The target was shikimate kinase from Thermoflavifilum, an enzyme that phosphorylates shikimate on the route to aromatic amino acids. The site was a largely helical surface with adjoining loops, where nonpolar patches lay among charged side chains.

Target sequence: MNMRVFLWGFMGSGKTFLGKALANALQIPFYDLDAEIEAATGKTIATLFAEKGESCFRALETDTLHTFQYKPTFILACGGGTPCHADNASWMKQQGITVWLNPPVEVLVRRLLPEKQHRPLLAQVPDAQLETVIREKLAQRTLYYSQAHLIIQEEHIDIPAFKNQLLLMARSYTASNPHP

Starting minibinder, 68 residues: MSEEDEEEEIKRKGEEFKRLLRELKRKFPEGYKQIKRLEKILVEIGDDINEKKALEFFIRLMRDWLAQ

A model of the two together, with the target as the first chain:
Amino acid sequence: MNMRVFLWGFMGSGKTFLGKALANALQIPFYDLDAEIEAATGKTIATLFAEKGESCFRALETDTLHTFQYKPTFILACGGGTPCHADNASWMKQQGITVWLNPPVEVLVRRLLPEKQHRPLLAQVPDAQLETVIREKLAQRTLYYSQAHLIIQEEHIDIPAFKNQLLLMARSYTASNPHP
Amino acid sequence: MSEEDEEEEIKRKGEEFKRLLRELKRKFPEGYKQIKRLEKILVEIGDDINEKKALEFFIRLMRDWLAQ
């Protein structure tokens, strides 16, 4: 049975942690889209933005994302902006199960505060303003993230239960979208 | 690893890349088109591309697709 899962969510939502745990429980590969882009280029995401700009990065992101079209099974952690550009959200929904990891904003703040200096979008934000900035950036992206098939709002996710939910959804998705 | 060993490894990976690409074109034309489009974008990014890492990425990707 093909199991293709795309994890969406803001930074600090736990995509990599949950994605690795889930991939292990399902015994399928885990990928991180930003890591795939860095592997293909030998450059960090930050360097690509600085040297080539957002337009070039988004084209590369979309084409790297499309390489997953021919993989039968995976958990893919997407970049926070991936669903928000091109037709990526719609494309991913046609390819598999899309999941928005949307824990409470206080969870995001708690996770991001100790790492703030290492994240270019947040490094210059005063600690006192971090929650406000996160709420504003998340609000800008909610229109895209809310298109996901499944929205997970729990901070601590029961992996066996979530695995079973995904298996049930995969059967329903296949029945609703028969192959040509 | 010496510079000569690095150059020889890149040559071997280049030959494997060409072999896989020919097989992909024959067996999986849509995947071939995706590889060529990605390759074009990487060329546009320019001379600082790590050639060895790019080859490793494409080889892994094509092997995955062809094993299906």

The binder met this surface mainly through its second and third helices and nearby loops. Each design below was a mutant of the parent, meaning the best design up to that point. All structures and effects on binding were computational predictions rather than measurements.

The first design carried Ile45→Met in helix 2, where isoleucine lay against target Lys52 and Cys56 and made a backbone hydrogen bond to that lysine. The predicted effect was positive. Methionine kept these contacts and added target Leu60, suggesting that its longer, flexible side chain reached more nonpolar surface. This design became the parent.

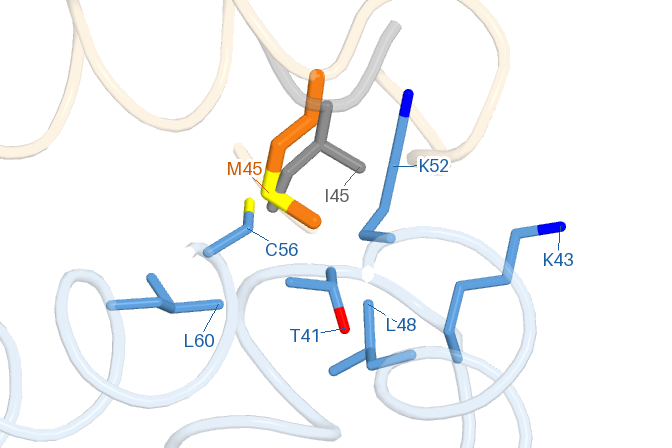
Ile45→Met near target Lys52, Cys56 and Leu60, with the old side chain gray, the new one orange and target residues blue. In every panel, a dashed line is a polar contact in that particular model; the text follows the consensus of the predictions, so the two can differ.

In helix 3, Trp65→Tyr replaced a ring that rested on target Thr67 and Tyr70. The predicted effect was neutral, and the parent was retained. Tyrosine kept only the contact with target Tyr70, so a smaller aromatic ring apparently sufficed.

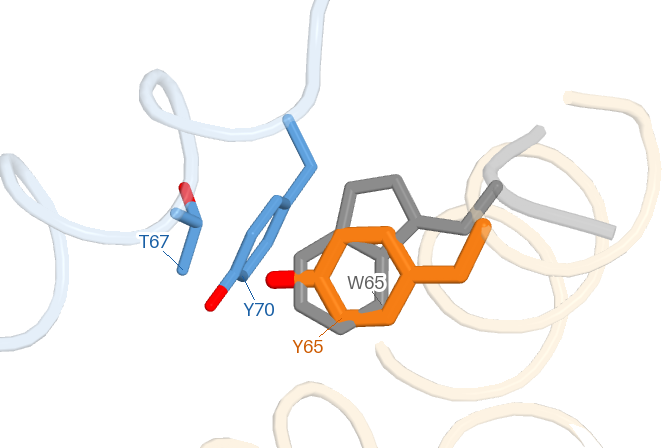
Trp65→Tyr beside target Thr67 and Tyr70.

Binder Phe57, also in helix 3, covered target Glu36, Ala39 and Ala40. For Phe57→Met, the predicted effect was strongly negative, and the binder could no longer be placed reliably. A flexible chain may have been a poor substitute for a flat ring over the two small alanines.

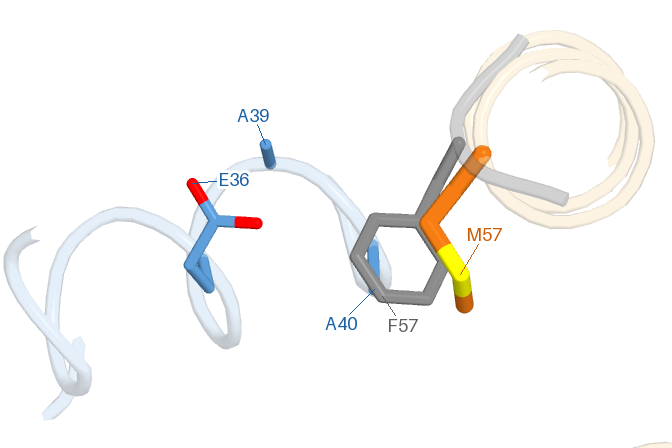
Phe57→Met with target Glu36, Ala39 and Ala40.

Leu42→Gln changed a helix 2 residue that only grazed target Ala40, Thr41 and Leu60. The mutation had a large negative predicted effect and gave no dependable model of the complex. Such light contacts did not explain the loss, though a polar amide may have disturbed nonpolar packing within the binder or at the interface.

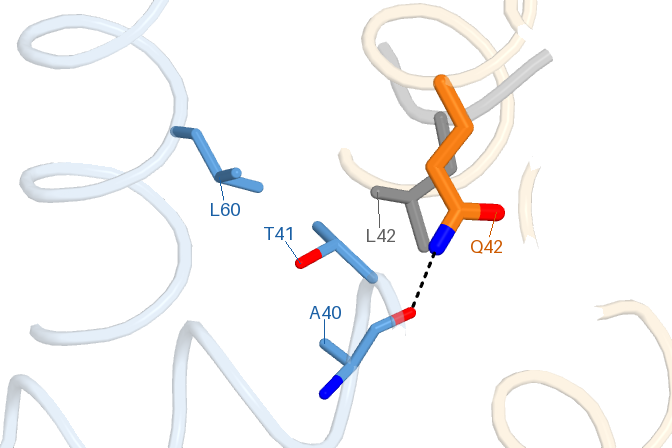
Leu42→Gln near target Ala40, Thr41 and Leu60.

The next design introduced Leu61→Lys in helix 3, where leucine leaned on target Thr67. Its predicted effect was negative. Yet lysine kept that contact, hydrogen-bonded to the threonine and formed a salt bridge with target Glu36, while binder Glu30 reached target Tyr70. The cost of partly removing a charge from water may have outweighed these gains.

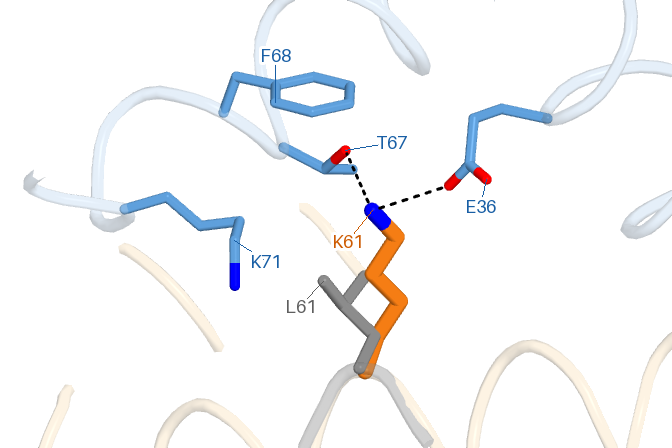
Leu61→Lys among target Glu36, Thr67, Phe68 and Lys71.

Phe57→Ile put a branched aliphatic group in place of the ring over target Glu36, Ala39 and Ala40. The predicted effect was strongly negative, leaving the binding geometry uncertain. Taken with the methionine result, this suggested that hydrophobicity alone was insufficient here.

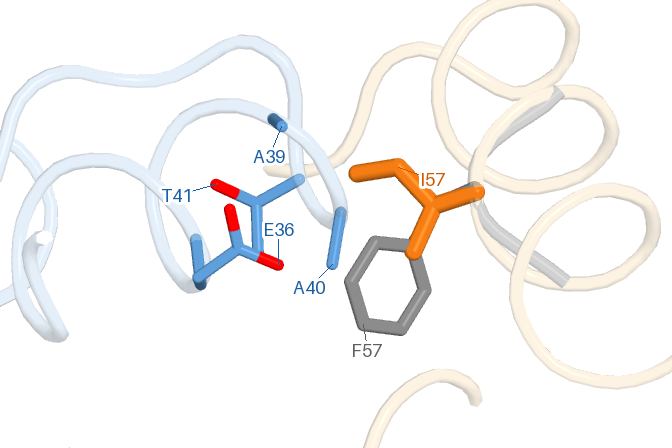
Phe57→Ile laid onto the parent's pose, with target Glu36, Ala39, Ala40 and Thr41.

Phe57→Tyr added a hydroxyl to the same ring on the same patch. Predicted binding was essentially unchanged, and phenylalanine stayed. Tyrosine covered all three target residues, while a hydrogen bond from binder Gln34 moved from the backbone of target His66 to that of Asp63. The three substitutions together pointed to a need for an aromatic ring.

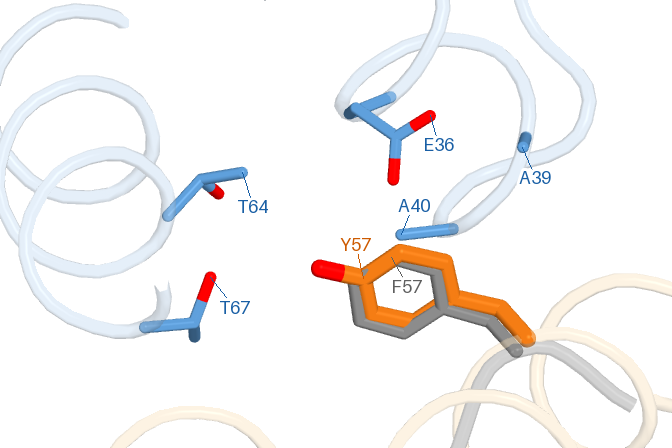
Phe57→Tyr against target Glu36, Ala39 and Ala40.

With Leu61→Asn, a short amide replaced the leucine touching target Thr67. Here the predicted effect was negative. Asparagine hydrogen-bonded to target Lys71 but no longer lay against the threonine, and the polar contact apparently did not repay the lost packing.

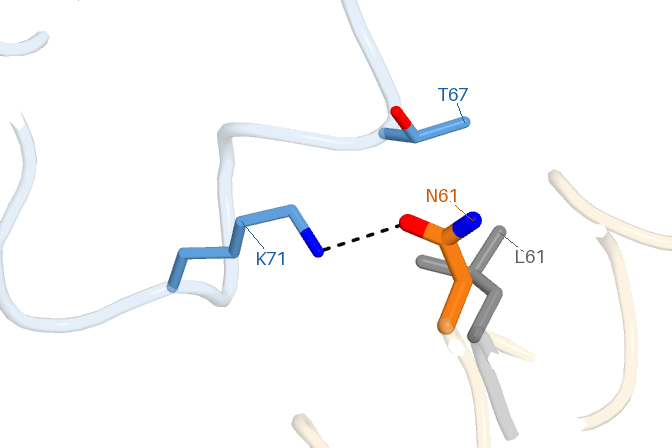
Leu61→Asn with target Thr67 and Lys71.

Trp65→Val exchanged the indole on target Thr67 and Tyr70 for a small branched side chain. The effect on predicted binding was negative. Valine touched only the tyrosine. Elsewhere, binder Gln34, Met45 and Asp48 gained interactions with target Tyr70, Leu48 and Lys43, respectively, while binder Asp48 lost its packing against target Lys52 and binder Gln68 its hydrogen bond to the target Tyr70 backbone. Since Trp65→Tyr had given up the threonine contact without penalty, the missing aromatic surface was the likelier cause.

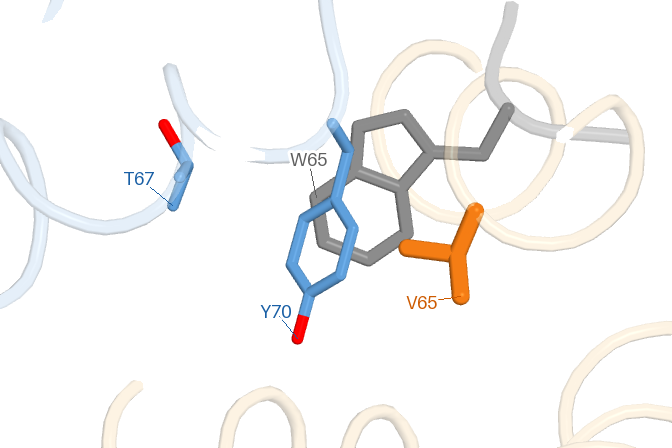
Trp65→Val beside target Thr67 and Tyr70.

Binder Asp64 in helix 3 formed a salt bridge with target Lys71, and Asp64→Asn removed its charge while preserving its shape. The predicted effect was negative. Asparagine still hydrogen-bonded to the lysine, which implied that the charge itself contributed.

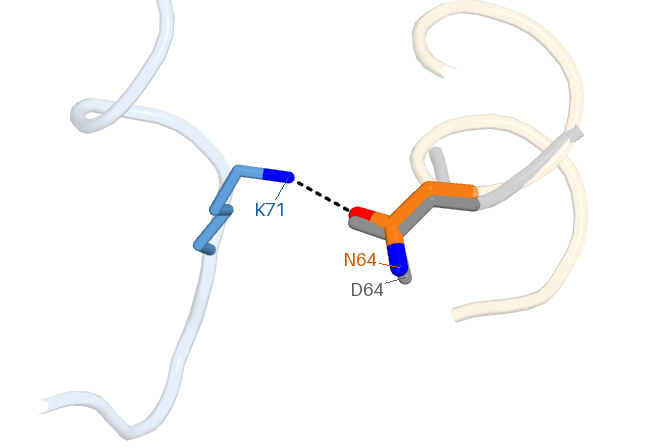
Asp64→Asn facing target Lys71.

One helical turn away, Arg60→Leu replaced the salt-bridge partner of target Glu36. A large negative effect was predicted, with no trustworthy placement of the binder. Leucine could neither balance the carboxylate's charge nor donate a hydrogen bond, so an important anchor had probably been removed.

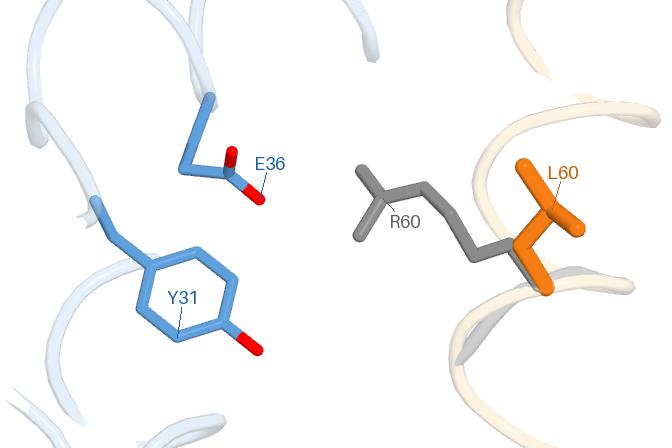
Arg60→Leu near target Tyr31 and Glu36.

Leu61→Tyr brought an aromatic ring to the position resting on target Thr67. The predicted effect was strongly negative, and no convincing bound arrangement emerged. The ring may have been too bulky. Together with lysine and asparagine, it suggested a space suited to a medium-sized nonpolar side chain.

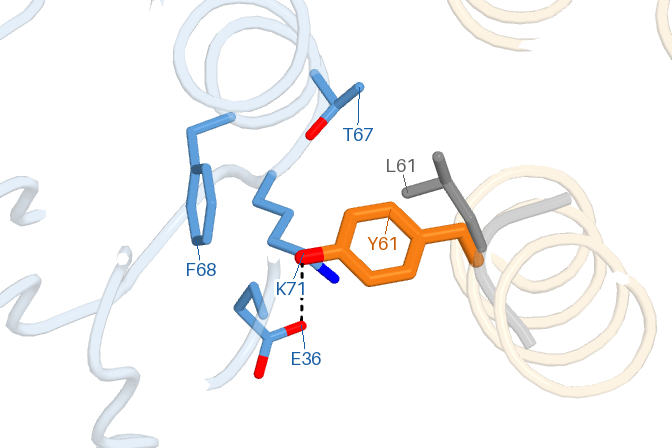
Leu61→Tyr among target Glu36, Thr67, Phe68 and Lys71.

In the loop before helix 2, Phe28→Asn altered a residue lying against target Tyr70. This mutation's predicted effect was negative. Asparagine scarcely reached the tyrosine, and a new hydrogen bond to it from the backbone of binder Gly31 seemingly could not replace the contact between rings.

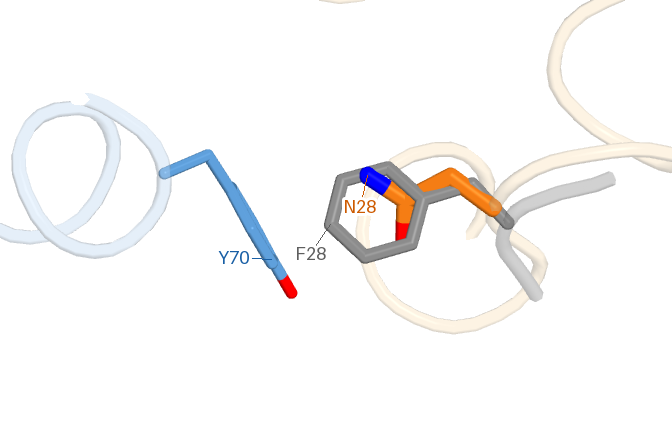
Phe28→Asn beside target Tyr70.

Leu38→Ile shifted the branch point of a helix 2 side chain that touched target Asp63. The predicted effect was strongly positive. Isoleucine touched the same residue, but the surrounding contacts changed. Binder Gln34 traded its hydrogen bond to the target His66 backbone for bonds to both the backbone and side chain of target Asp63, and binder Glu30 settled against target Tyr70. Binder Asp48 lost a backbone hydrogen bond to target Lys43 and its packing against target Lys52. The new shape may have seated helix 2 more favorably. This design, carrying Met45 and Ile38, became the parent.

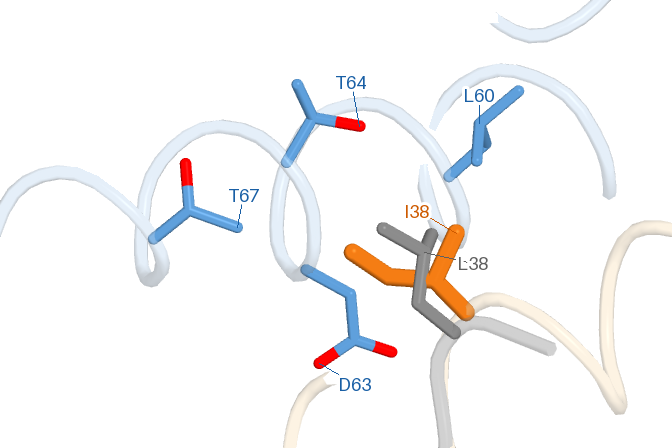
Leu38→Ile with target Leu60, Asp63, Thr64 and Thr67.

Gly31→Phe added a ring early in helix 2, where glycine made only glancing contact with target Tyr70. Against the new parent, the predicted effect was negative. Phenylalanine lay against the tyrosine, and the backbones of binder residues 30 and 31 hydrogen-bonded to it, but binder Phe28 and Glu30 lost their packing there. Target Lys71 also lost its salt bridge with binder Asp64 and lay near the like charge of binder Arg60. The added ring appeared to displace more useful contacts than it supplied.

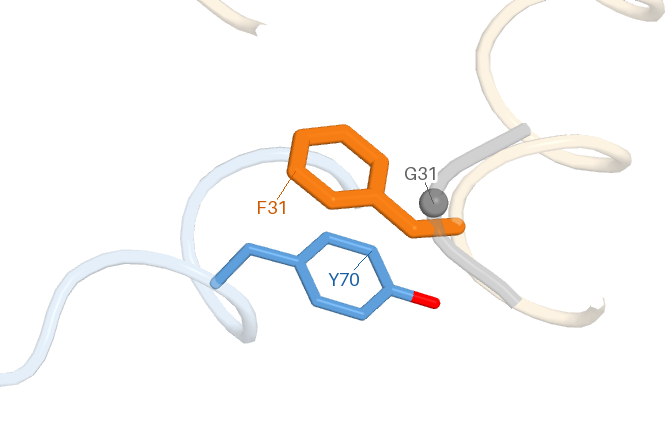
Gly31→Phe next to target Tyr70.

Asn50→Asp lay in the loop between helices 2 and 3, at a residue sharing a backbone-to-backbone hydrogen bond with target Thr41. The predicted effect was negligible, so the mutation was not kept. The bond persisted, presumably because it did not involve the side chain. Binder Met45 gained contact with target Leu48, while binder Phe57 lost contact with target Ala39.

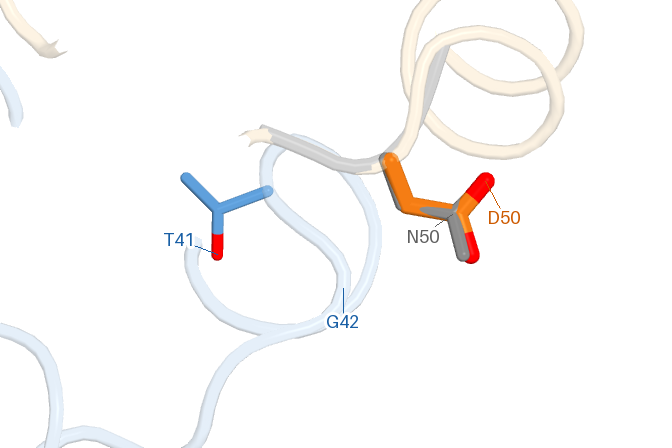
Asn50→Asp near target Thr41 and Gly42.

Ile41→Met lengthened a helix 2 side chain seated on target Ala59, Leu60 and Asp63. The predicted effect was negative, although methionine retained all three partners. Binder Gln34 lost its bond to the target Asp63 side chain and regained the one to the target His66 backbone, and binder Asp48 recovered its backbone bond to target Lys43. This partial return to the earlier contacts suggested that methionine disturbed the seating gained with binder Ile38.

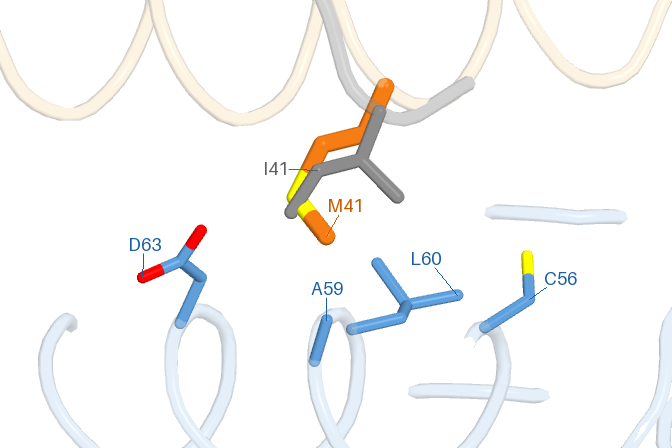
Ile41→Met among target Cys56, Ala59, Leu60 and Asp63.

The best design overall was Leu38→Ile/Ile45→Met. Relative to the start, its predicted effect on binding was strongly positive, and its interface was modelled with confidence.

Final sequence: MSEEDEEEEIKRKGEEFKRLLRELKRKFPEGYKQIKRIEKILVEMGDDINEKKALEFFIRLMRDWLAQ

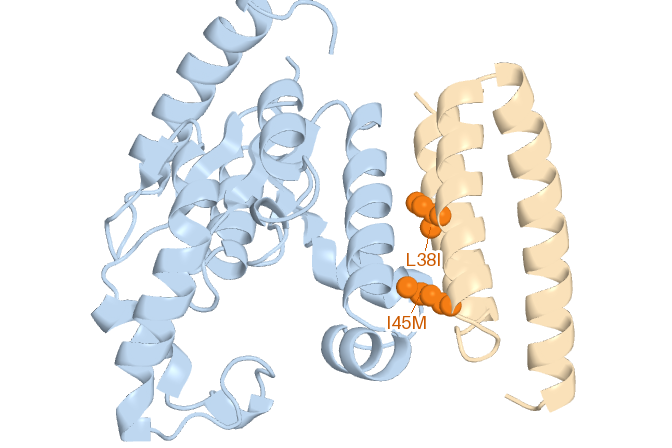
The final complex, with the target pale blue, the binder pale orange and the side chains of Leu38→Ile/Ile45→Met as orange spheres.

For this target, the predictions favored a binder whose helix 2 offered β-branched isoleucines at positions 38 and 41 near target Asp63, leucine at 42, and a long nonpolar methionine at 45 reaching target Cys56 and Leu60. They favored aromatic rings at binder position 57, over target Ala39 and Ala40, and at positions 28 and 65, around target Tyr70. Helix 3 fared best with leucine at 61 against target Thr67 and with two charge pairs, binder Arg60 to target Glu36 and binder Asp64 to target Lys71. The predictions argued against removing those rings or charges, putting polar groups at binder positions 42 or 61, adding bulky rings at 31 or 61, and using methionine at 41, even where such a change created new contacts.